# A minibinder sheet against the Mycoplasma histidine triad protein

A lysine stands out on a loop of the target, the histidine triad protein HIT from Mycoplasma, placing a positive charge beside a patch of isoleucines and valines. A 92-residue minibinder meets this site mainly with the face of a β-sheet. All structures and binding effects described here are predicted by computation, and none has been measured.

Target sequence: MLEHNCVFCAISASLQSQSNLILEGKHTFVIPDIKPISKGHALVITKAHFQDLSSSPDEALAEAIALAKEYSKTLKAQDASIRGFNFVSNQGAKANQVVFHFHLHIIPRY

Starting binder: VKERWPNIEFESDPESGMSLLEVDLPGGFIVYIWDLSKDKEIIEKAKKIAEEIDKKREFKSYDEVREFAKKLVEKYFPEGKHIYVAVEEVDR

Structure prediction before any mutation:
């Protein structure tokens, strides 16, 4: 476990047993959001614990964007009814950050 | 799977075995409880937690809510090695 009492650290520590793993890179991985606001809503998450975007290494952020690009293109190719995407990362409690481990939402819009 | 009670929403993913409880507390606080242990009794625990919530109680701080959440976890998830908690304070 990379960070004490962090749900994303716990998921990262057991990726080989994650049956819902969508994509995996060197520094990041993609899983569905457990409380999706739209069909296909997923999260890109850093394997190591970094609190937010500002504290994440550039190479992890670059990979996170690359995986978000890959996932969104795959979804659009599979479902022509998708009209767009939101890509969102909240930083700080006042910006509605709840889990203090960097993650990027990928939210399909219909 | 999604279930809803007054002040509690529950989500689960049978493939990952992960569950999430969102507990709405007075004063704009939300407690998030992730359970990665595939607890078969989690729906019954959610119902009991919903019955325990005092809608009139005022929480004065984030730290007070964190202590309340720890007590909930100790009571309802006593083997909680796979229980993860976060607290959100929503501005009013």
């Amino acid at each position: 476990m990379l960070e004490h009492n962090c749900v994303f650290c716990a998921i990262s520590a057991s990726l080989q047993s994650q049956s819902n793993l969508i994509l995996e890179g060197k520094h990041t991985f993609v899983i569905p959001d457990i409380k999706p606001i739209s069909k296909g809503h997923a999260l890109v998450i850093t394997k190591a614990h970094f609190q937010d975007l500002s504290s994440s290494p550039d190479e992890a952020l670059a990979e996170a964007i690359a995986l978000a690009k890959e996932y969104s293109k795959t979804l659009k190719a599979q479902d022509a009814s998708i009209r767009g995407f939101n890509f969102v990362s909240n930083q700080g409690a006042k910006a509605n950050q709840v889990v203090f481990h960097f993650h990027l939402h990928i939210i399909p819009r219909y | 799977v999604k279930e809803r009670w007054p002040n509690i929403e529950f989500e689960s993913d049978p493939e990952s075995g992960m569950s999430l409880l969102e507990v709405d507390l007075p004063g704009g606080f939300i407690v998030y409880i992730w359970d990665l242990s595939k607890d078969k009794e989690i729906i019954e625990k959610a119902k009991k937690i919903a019955e325990e919530i005092d809608k009139k109680r005022e929480f004065k701080s984030y730290d007070e809510v964190r202590e309340f959440a720890k007590k909930l976890v100790e009571k309802y998830f006593p083997e909680g090695k796979h229980i993860y908690v976060a607290v959100e304070e929503v501005d009013r």

That lysine, target Lys35, forms salt bridges with binder Glu9 and Glu22. Beside it, target Ile34 lies against binder Met18 and Leu20, while aromatic side chains on the binder's fourth and fifth strands cover target Val7, Val98 and Val99.

Each mutant is made from the current lead, the best design so far, and compared with it. Target residues are marked as such, and all others belong to the binder.

## The fifth strand and the second

The first mutant has phenylalanine in place of Tyr84, a fifth-strand residue resting against target Asn5, Cys6, Val7 and Ala10. This is predicted to leave the binder about as potent at binding as the starting design, which remains the current lead. Phenylalanine touches the same residues, suggesting that the ring does the packing and the hydroxyl adds little.

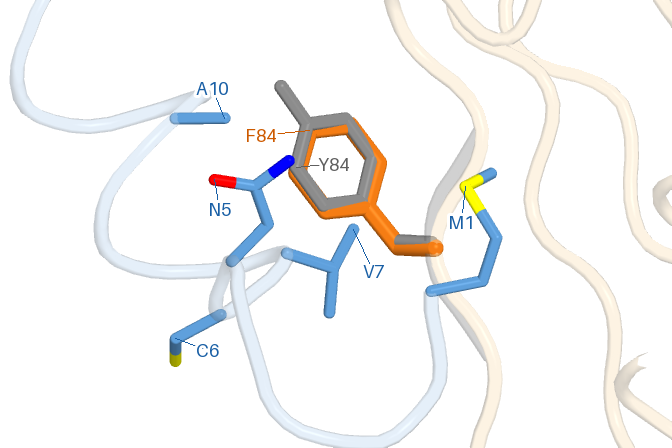
Phenylalanine in place of Tyr84 beside target Met1, Asn5, Cys6, Val7 and Ala10, with the old side chain gray, the new one orange and target residues blue. Only one of the repeated predictions is pictured each time, with dashes for its possible hydrogen bonds; a bond that most other predictions lack is treated as absent in the text.

The binder is next altered by glycine in place of Asp13 and leucine in place of Ala86. Asp13, on the second strand, grazes target Asn20 and Ile34, and Ala86, on the fifth, just reaches target Val98. The modelled grip is greatly loosened, and no reliable bound arrangement emerges. Glycine may destabilize its strand, or leucine may crowd the interface, but the effects cannot be separated.

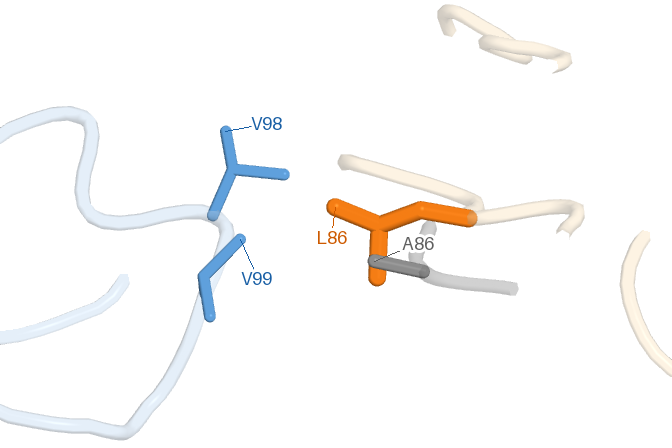
Leucine in place of Ala86 near target Val98 and Val99, with the mutant laid onto the earlier design's pose.

Another mutant combines methionine in place of Ser12, which brushes target Ile34 from the second strand, with arginine in place of Tyr84, the ring over target Asn5, Cys6, Val7 and Ala10. For this pair, predicted affinity declines steeply, and the binder cannot be placed with confidence. A flexible, charged arginine probably suits that largely nonpolar patch less than either aromatic ring does, though methionine may contribute.

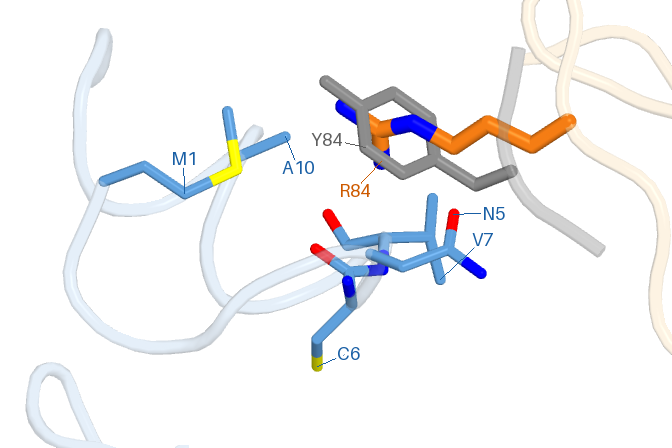
Arginine in place of Tyr84, overlaid on the earlier design's pose, with target Met1, Asn5, Cys6, Val7 and Ala10.

## Around the target's isoleucines

Phenylalanine in place of Ser12, at the fringe of target Ile34, comes with leucine in place of Met18, which spans target Ile11 and Ile34 from the third strand. According to the model, the pair probably lowers affinity. Phe12 finds no lasting partner, and Leu18 keeps only target Ile34. Glu11 and Asp13 settle against that isoleucine, but Leu36 leaves target Val7. Leucine may lack the reach of unbranched methionine.

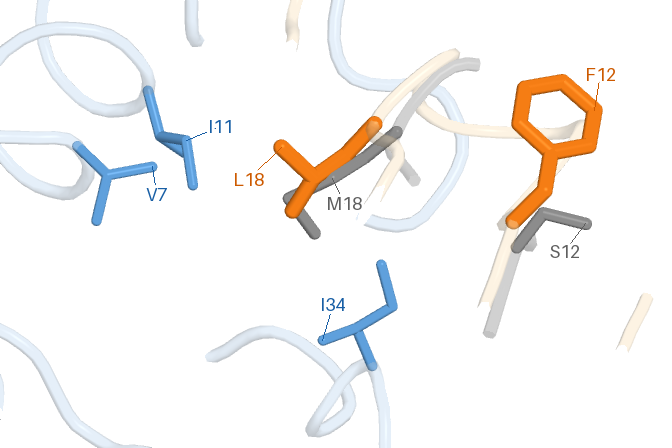
Leucine in place of Met18 and phenylalanine in place of Ser12, with target Val7, Ile11 and Ile34.

Leucine in place of Met18, the link between those isoleucines, is now paired with arginine in place of Leu36, which lies against target Val7 from the fourth strand. This mutant may well bind far less tightly than the current lead, by prediction. It yields no trustworthy pose from which to read contacts. Since it fares worse than the other Leu18 mutant, a charge beside the target's nonpolar helix is a plausible extra cost.

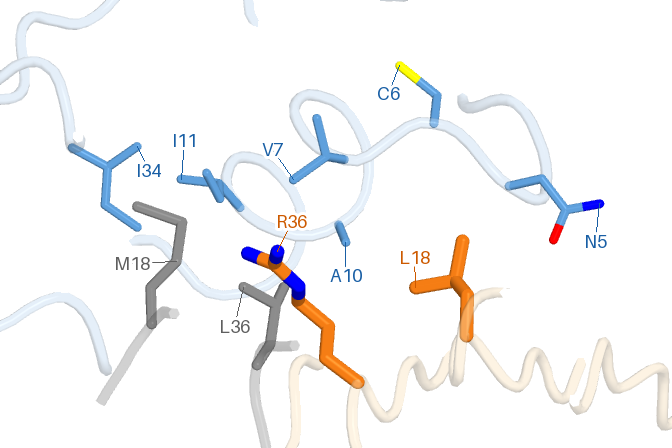
Arginine in place of Leu36 and leucine in place of Met18, with target Asn5, Cys6, Val7, Ala10, Ile11 and Ile34.

## The second helix and the fourth strand

A mutant with leucine in place of Lys70 is built from the current lead, where this second-helix lysine has no stable contact with the target. It is computed to be much the stronger binder and becomes the current lead. Leu70 nestles against target Asn5, and Val85 gains a backbone hydrogen bond to the same asparagine. A nonpolar neighbor may help seat this target loop along the fifth strand.

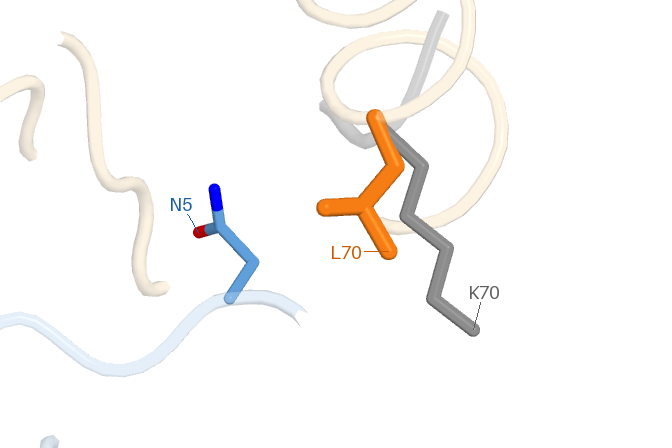
Leucine in place of Lys70 near target Asn5, with the old binder laid onto the new pose.

Histidine in place of Tyr32 changes the fourth-strand ring that covers target Val98. This is expected to render the binder far less potent at binding. Histidine still meets the valine, but Leu36 loses target Ile11, and both Leu70 and Val85 lose target Asn5. The smaller, more polar ring may support the sheet less well, with consequences across the interface.

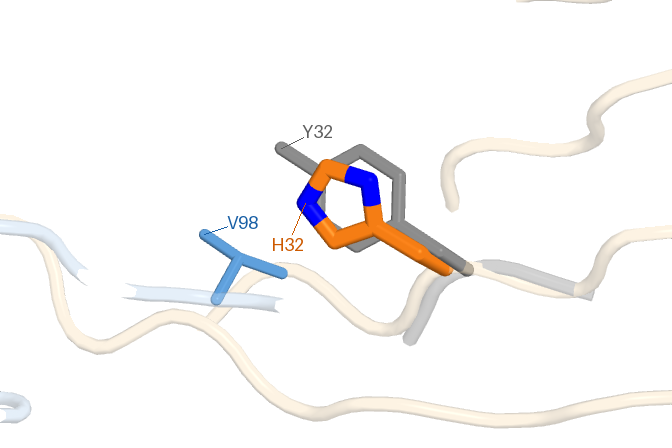
Histidine in place of Tyr32, beside target Val98.

On the same strand, the binder receives tyrosine in place of Trp34, whose indole contacts target Val7 and Val99. Its predicted grip stays about as it was, and the current lead retains tryptophan. Tyrosine keeps target Val7 but not target Val99, so a smaller aromatic ring appears adequate in this background.

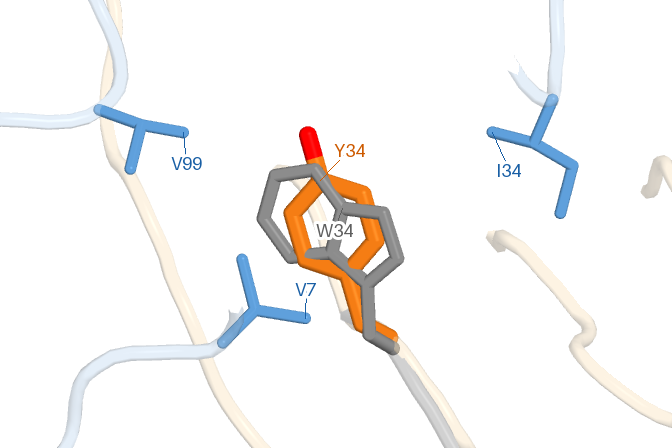
Tyrosine in place of Trp34, with target Val7, Ile34 and Val99.

## Outside the contact surface

Glutamine in place of Val1 changes the start of the first strand, which has no regular partner on the target. For this mutant, computed affinity holds steady, and the mutation is not kept. Glutamine finds no partner either, which probably explains the indifference.

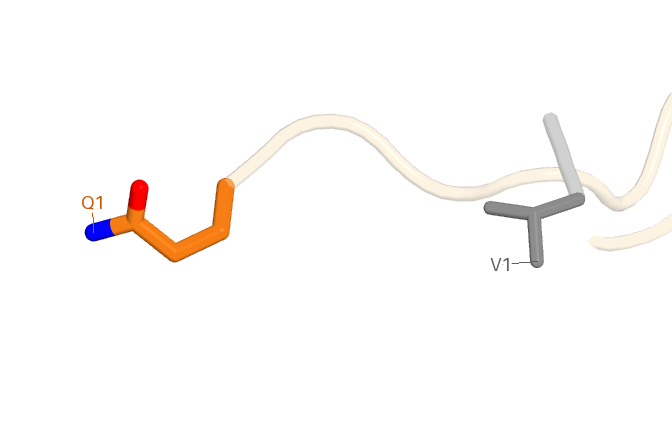
Glutamine in place of Val1, with the old binder laid onto the new pose and no target residue close enough to draw.

The next mutant has glutamine in place of Tyr76, a second-helix residue without persistent target contact. Per the model, this probably makes little difference to affinity, and the current lead stands. Gln76 also stays out of the interface, so the ring seems dispensable here.

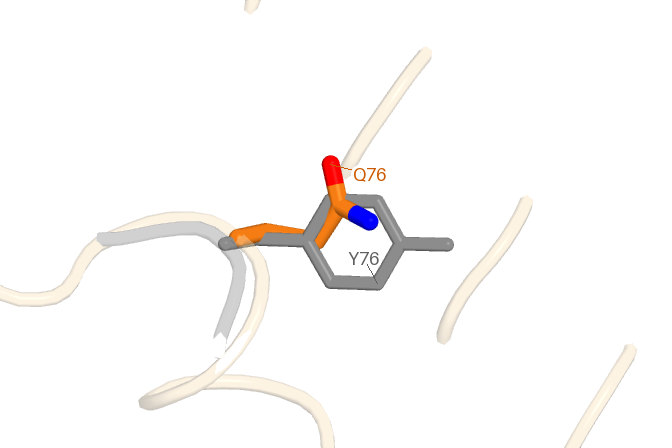
Glutamine in place of Tyr76, with no target residue near enough to show.

Glutamate in place of Pro6, in a loop, accompanies valine in place of Asp35, on the fourth strand. Neither original residue steadily touches the target. The prediction is that this mutant may well bind more tightly than the current lead, and both mutations are carried forward.

The contacts do not explain the gain: neither new residue engages the target, and Ile83 loses a backbone hydrogen bond to target Asn5. Valine favors β-strands more than aspartate does and might steady the segment bearing Trp34 and Leu36, but Glu6 could also be responsible.

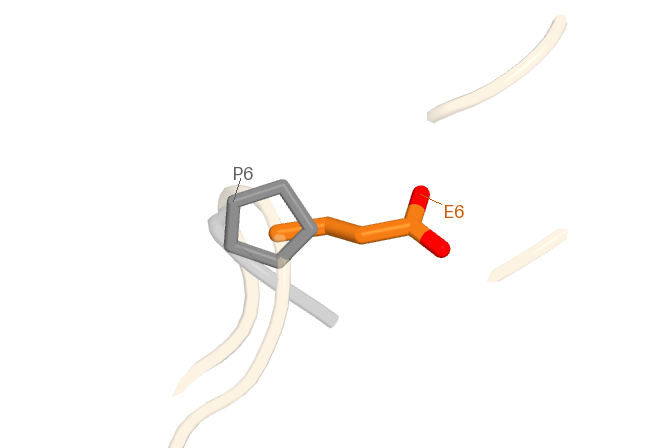
Glutamate in place of Pro6, with no target residue within drawing range.

## Polar contacts and neighboring strands

Glutamine in place of Glu11 is combined with proline in place of Glu22. In the current lead, second-strand Glu11 only skims target Ile34 and Lys35, while third-strand Glu22 lies along that lysine and forms a salt bridge with it. The mutant is predicted to be by far the weaker binder, with no dependable docking. Proline removes both a charge and a backbone hydrogen-bond donor, so it may disrupt the sheet as well as the bridge. The share due to Gln11 is unknown.

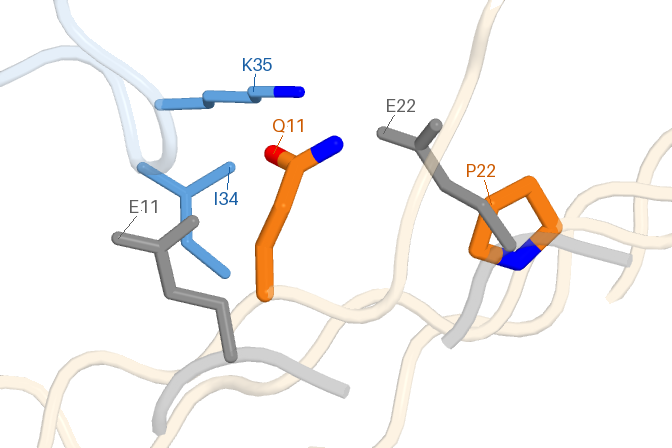
Glutamine in place of Glu11 and proline in place of Glu22, with target Ile34 and Lys35.

Two loop mutations follow: tyrosine in place of Glu15, whose backbone hydrogen-bonds to target Ser19, and glutamine in place of Asp91, which forms a salt bridge with target Lys94. Together they may render the binder less potent at binding, as modelled. Tyr15 preserves the backbone bond, but Gln91 hardly reaches the lysine, and Val85 loses its bond to target Asn5. Removing negative charge could account for the decline, although neither mutation is tested alone.

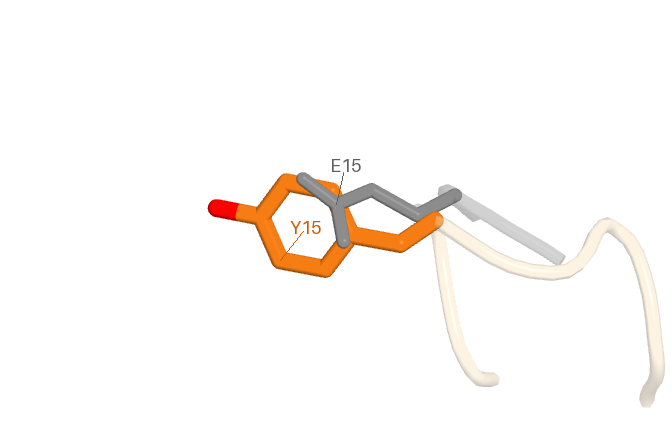
Tyrosine in place of Glu15, with no target residue close enough to appear.

The binder is then altered by asparagine in place of Ser16, a loop residue against target Asn20, and valine in place of Leu20, a third-strand residue against target Ile34. Its computed grip is thereby loosened. Asn16 keeps the packing and hydrogen-bonds to target Ser19 and the backbone of target Asn20, while Glu15 loses its bond to that serine. Val20 touches target Ile34 and Lys35. The new polar bonds may merely replace bonds to water, and the shorter valine may pack less snugly.

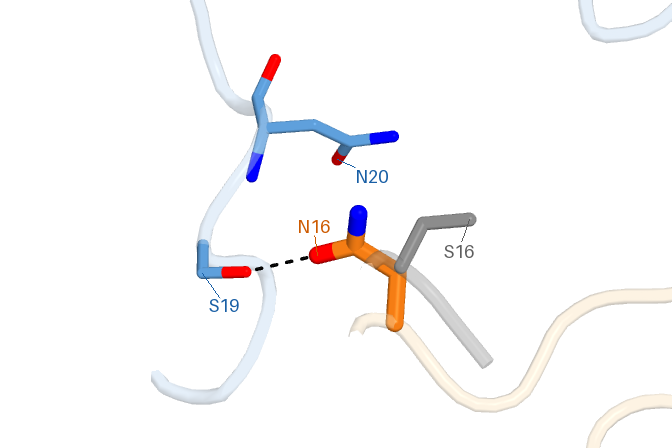
Asparagine in place of Ser16, with target Ser19 and Asn20.

On the fifth strand, phenylalanine in place of Val85 joins glutamine in place of Glu88. Val85 bonds through its backbone to target Asn5, and Glu88 leans on target Val98. For this mutant, predicted affinity improves, making it the current lead. Phe85 retains the bond and also packs against target Asn5, which Leu70 no longer does, while Gln88 stays on target Val98. The ring may cover the asparagine better, or a neutral amide may be easier to hold beside valine than a charge.

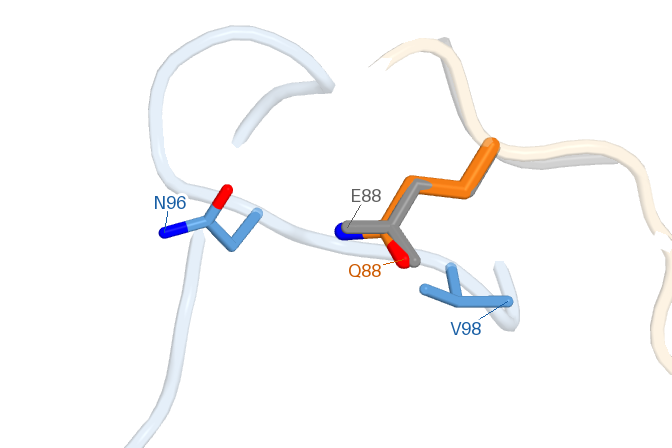
Glutamine in place of Glu88, with target Asn96 and Val98.

## The middle of the sheet

Valine in place of Met18, which touches target Ile11 and Ile34, is paired with alanine in place of Phe85, which covers and hydrogen-bonds to target Asn5. The model suggests that this probably lowers affinity. Val18 loses target Ile11, as leucine does at this position. Ala85 keeps only the backbone bond, and Leu70 returns to target Asn5. Lost packing at either shortened side chain could explain the result.

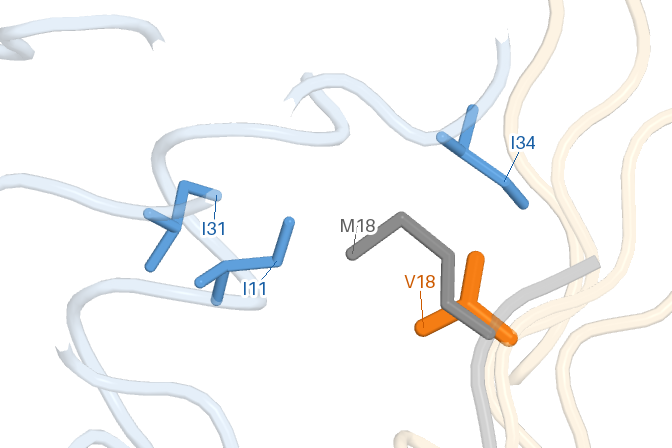
Valine in place of Met18, with target Ile11, Ile31 and Ile34.

Methionine in place of Trp34 changes the side chain lying across target Val7 and Val99. Taken alone, this mutation is expected to make the binder hold less tightly than the current lead. Methionine retains only target Val7, and Phe85 loses its backbone bond to target Asn5. The earlier tyrosine mutant gives up target Val99 without clear cost, so the loss of a broad, rigid ring is a likelier cause than that contact alone.

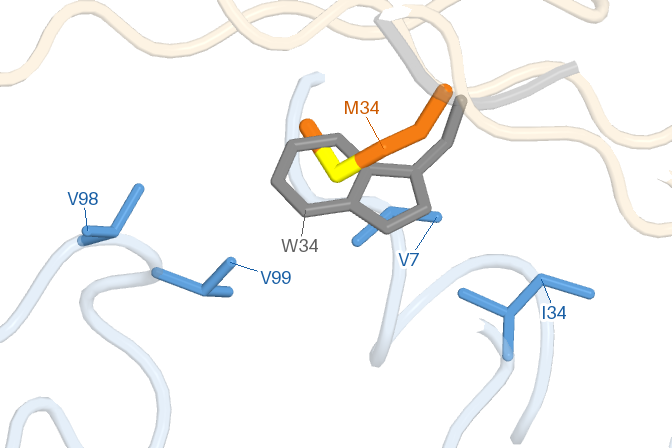
Methionine in place of Trp34, with target Val7, Ile34, Val98 and Val99.

Tyrosine in place of Trp34 is built again, this time from the current lead carrying Glu6, Val35, Phe85 and Gln88, where the indole still meets target Val7 and Val99. The mutant is the weaker binder in the prediction. Tyrosine touches both valines here, so the contacts offer no clear explanation. Tryptophan's larger surface may matter more in this background, a reminder that tolerance in one design need not transfer to another.

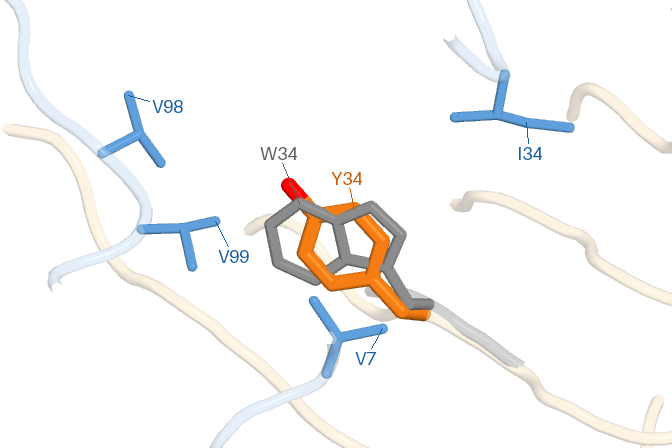
Tyrosine in place of Trp34, with target Val7, Ile34, Val98 and Val99.

Arginine in place of Glu22 reverses the charge of a residue that packs against target Lys35 and forms a salt bridge with it. By computation, this may render the binder less potent at binding, and glutamate stays. Arg22 makes no sustained target contact, consistent with a lost attraction and with repulsion between like charges.

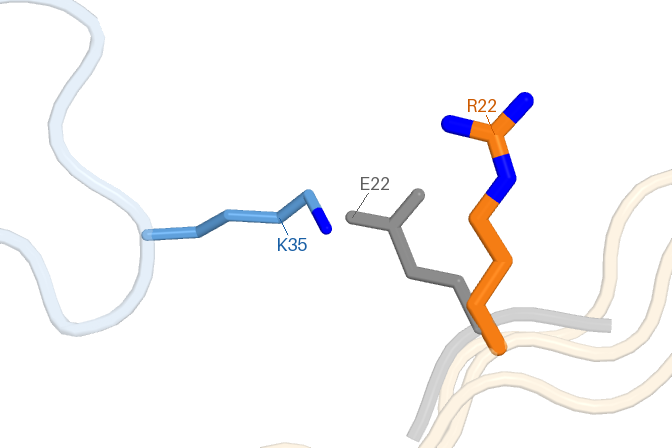
Arginine in place of Glu22, beside target Lys35.

## The whole interface

The best design overall carries glutamate in place of Pro6, valine in place of Asp35, leucine in place of Lys70, phenylalanine in place of Val85 and glutamine in place of Glu88. It is predicted to bind far better than the starting design, with a confidently modelled interface.

Final binder: VKERWENIEFESDPESGMSLLEVDLPGGFIVYIWVLSKDKEIIEKAKKIAEEIDKKREFKSYDEVREFALKLVEKYFPEGKHIYFAVQEVDR

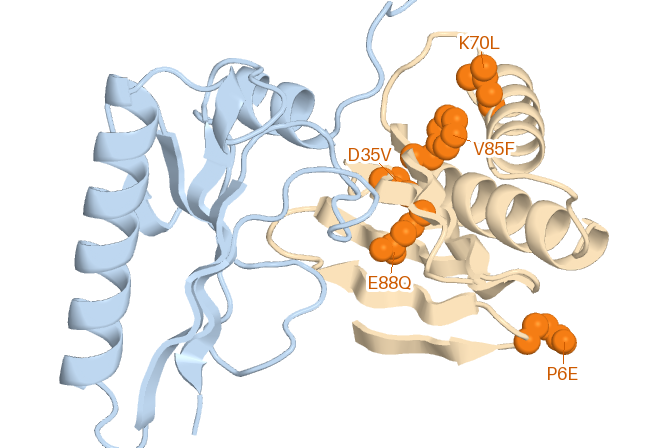
The final complex, with the target pale blue, the binder pale orange and side chains that differ from the start as orange spheres.

The predictions favor a sheet with a broad nonpolar face. It presents tyrosine at position 32 to target Val98, tryptophan at 34 to target Val7 and Val99, and tyrosine or phenylalanine at 84 to the patch around target Val7 and Ala10. Paired mutations suggest, less firmly, keeping Met18 for its reach across target Ile11 and Ile34, leucines at 20 and 36, and a small residue at 86.

Around that face, the predictions favor an acidic residue at 22 opposite target Lys35, and nonpolar packing plus a backbone hydrogen bond at target Asn5. Leucine at 70 gives the clearest individual gain, while Phe85 with Gln88, and Glu6 with Val35, are supported only as pairs. The predictions disfavor histidine at 32, methionine at 34 and a positive charge facing target Lys35. On the evidence of paired mutations, they also argue against arginine in the nonpolar face and against glycine or proline within the strands that carry it.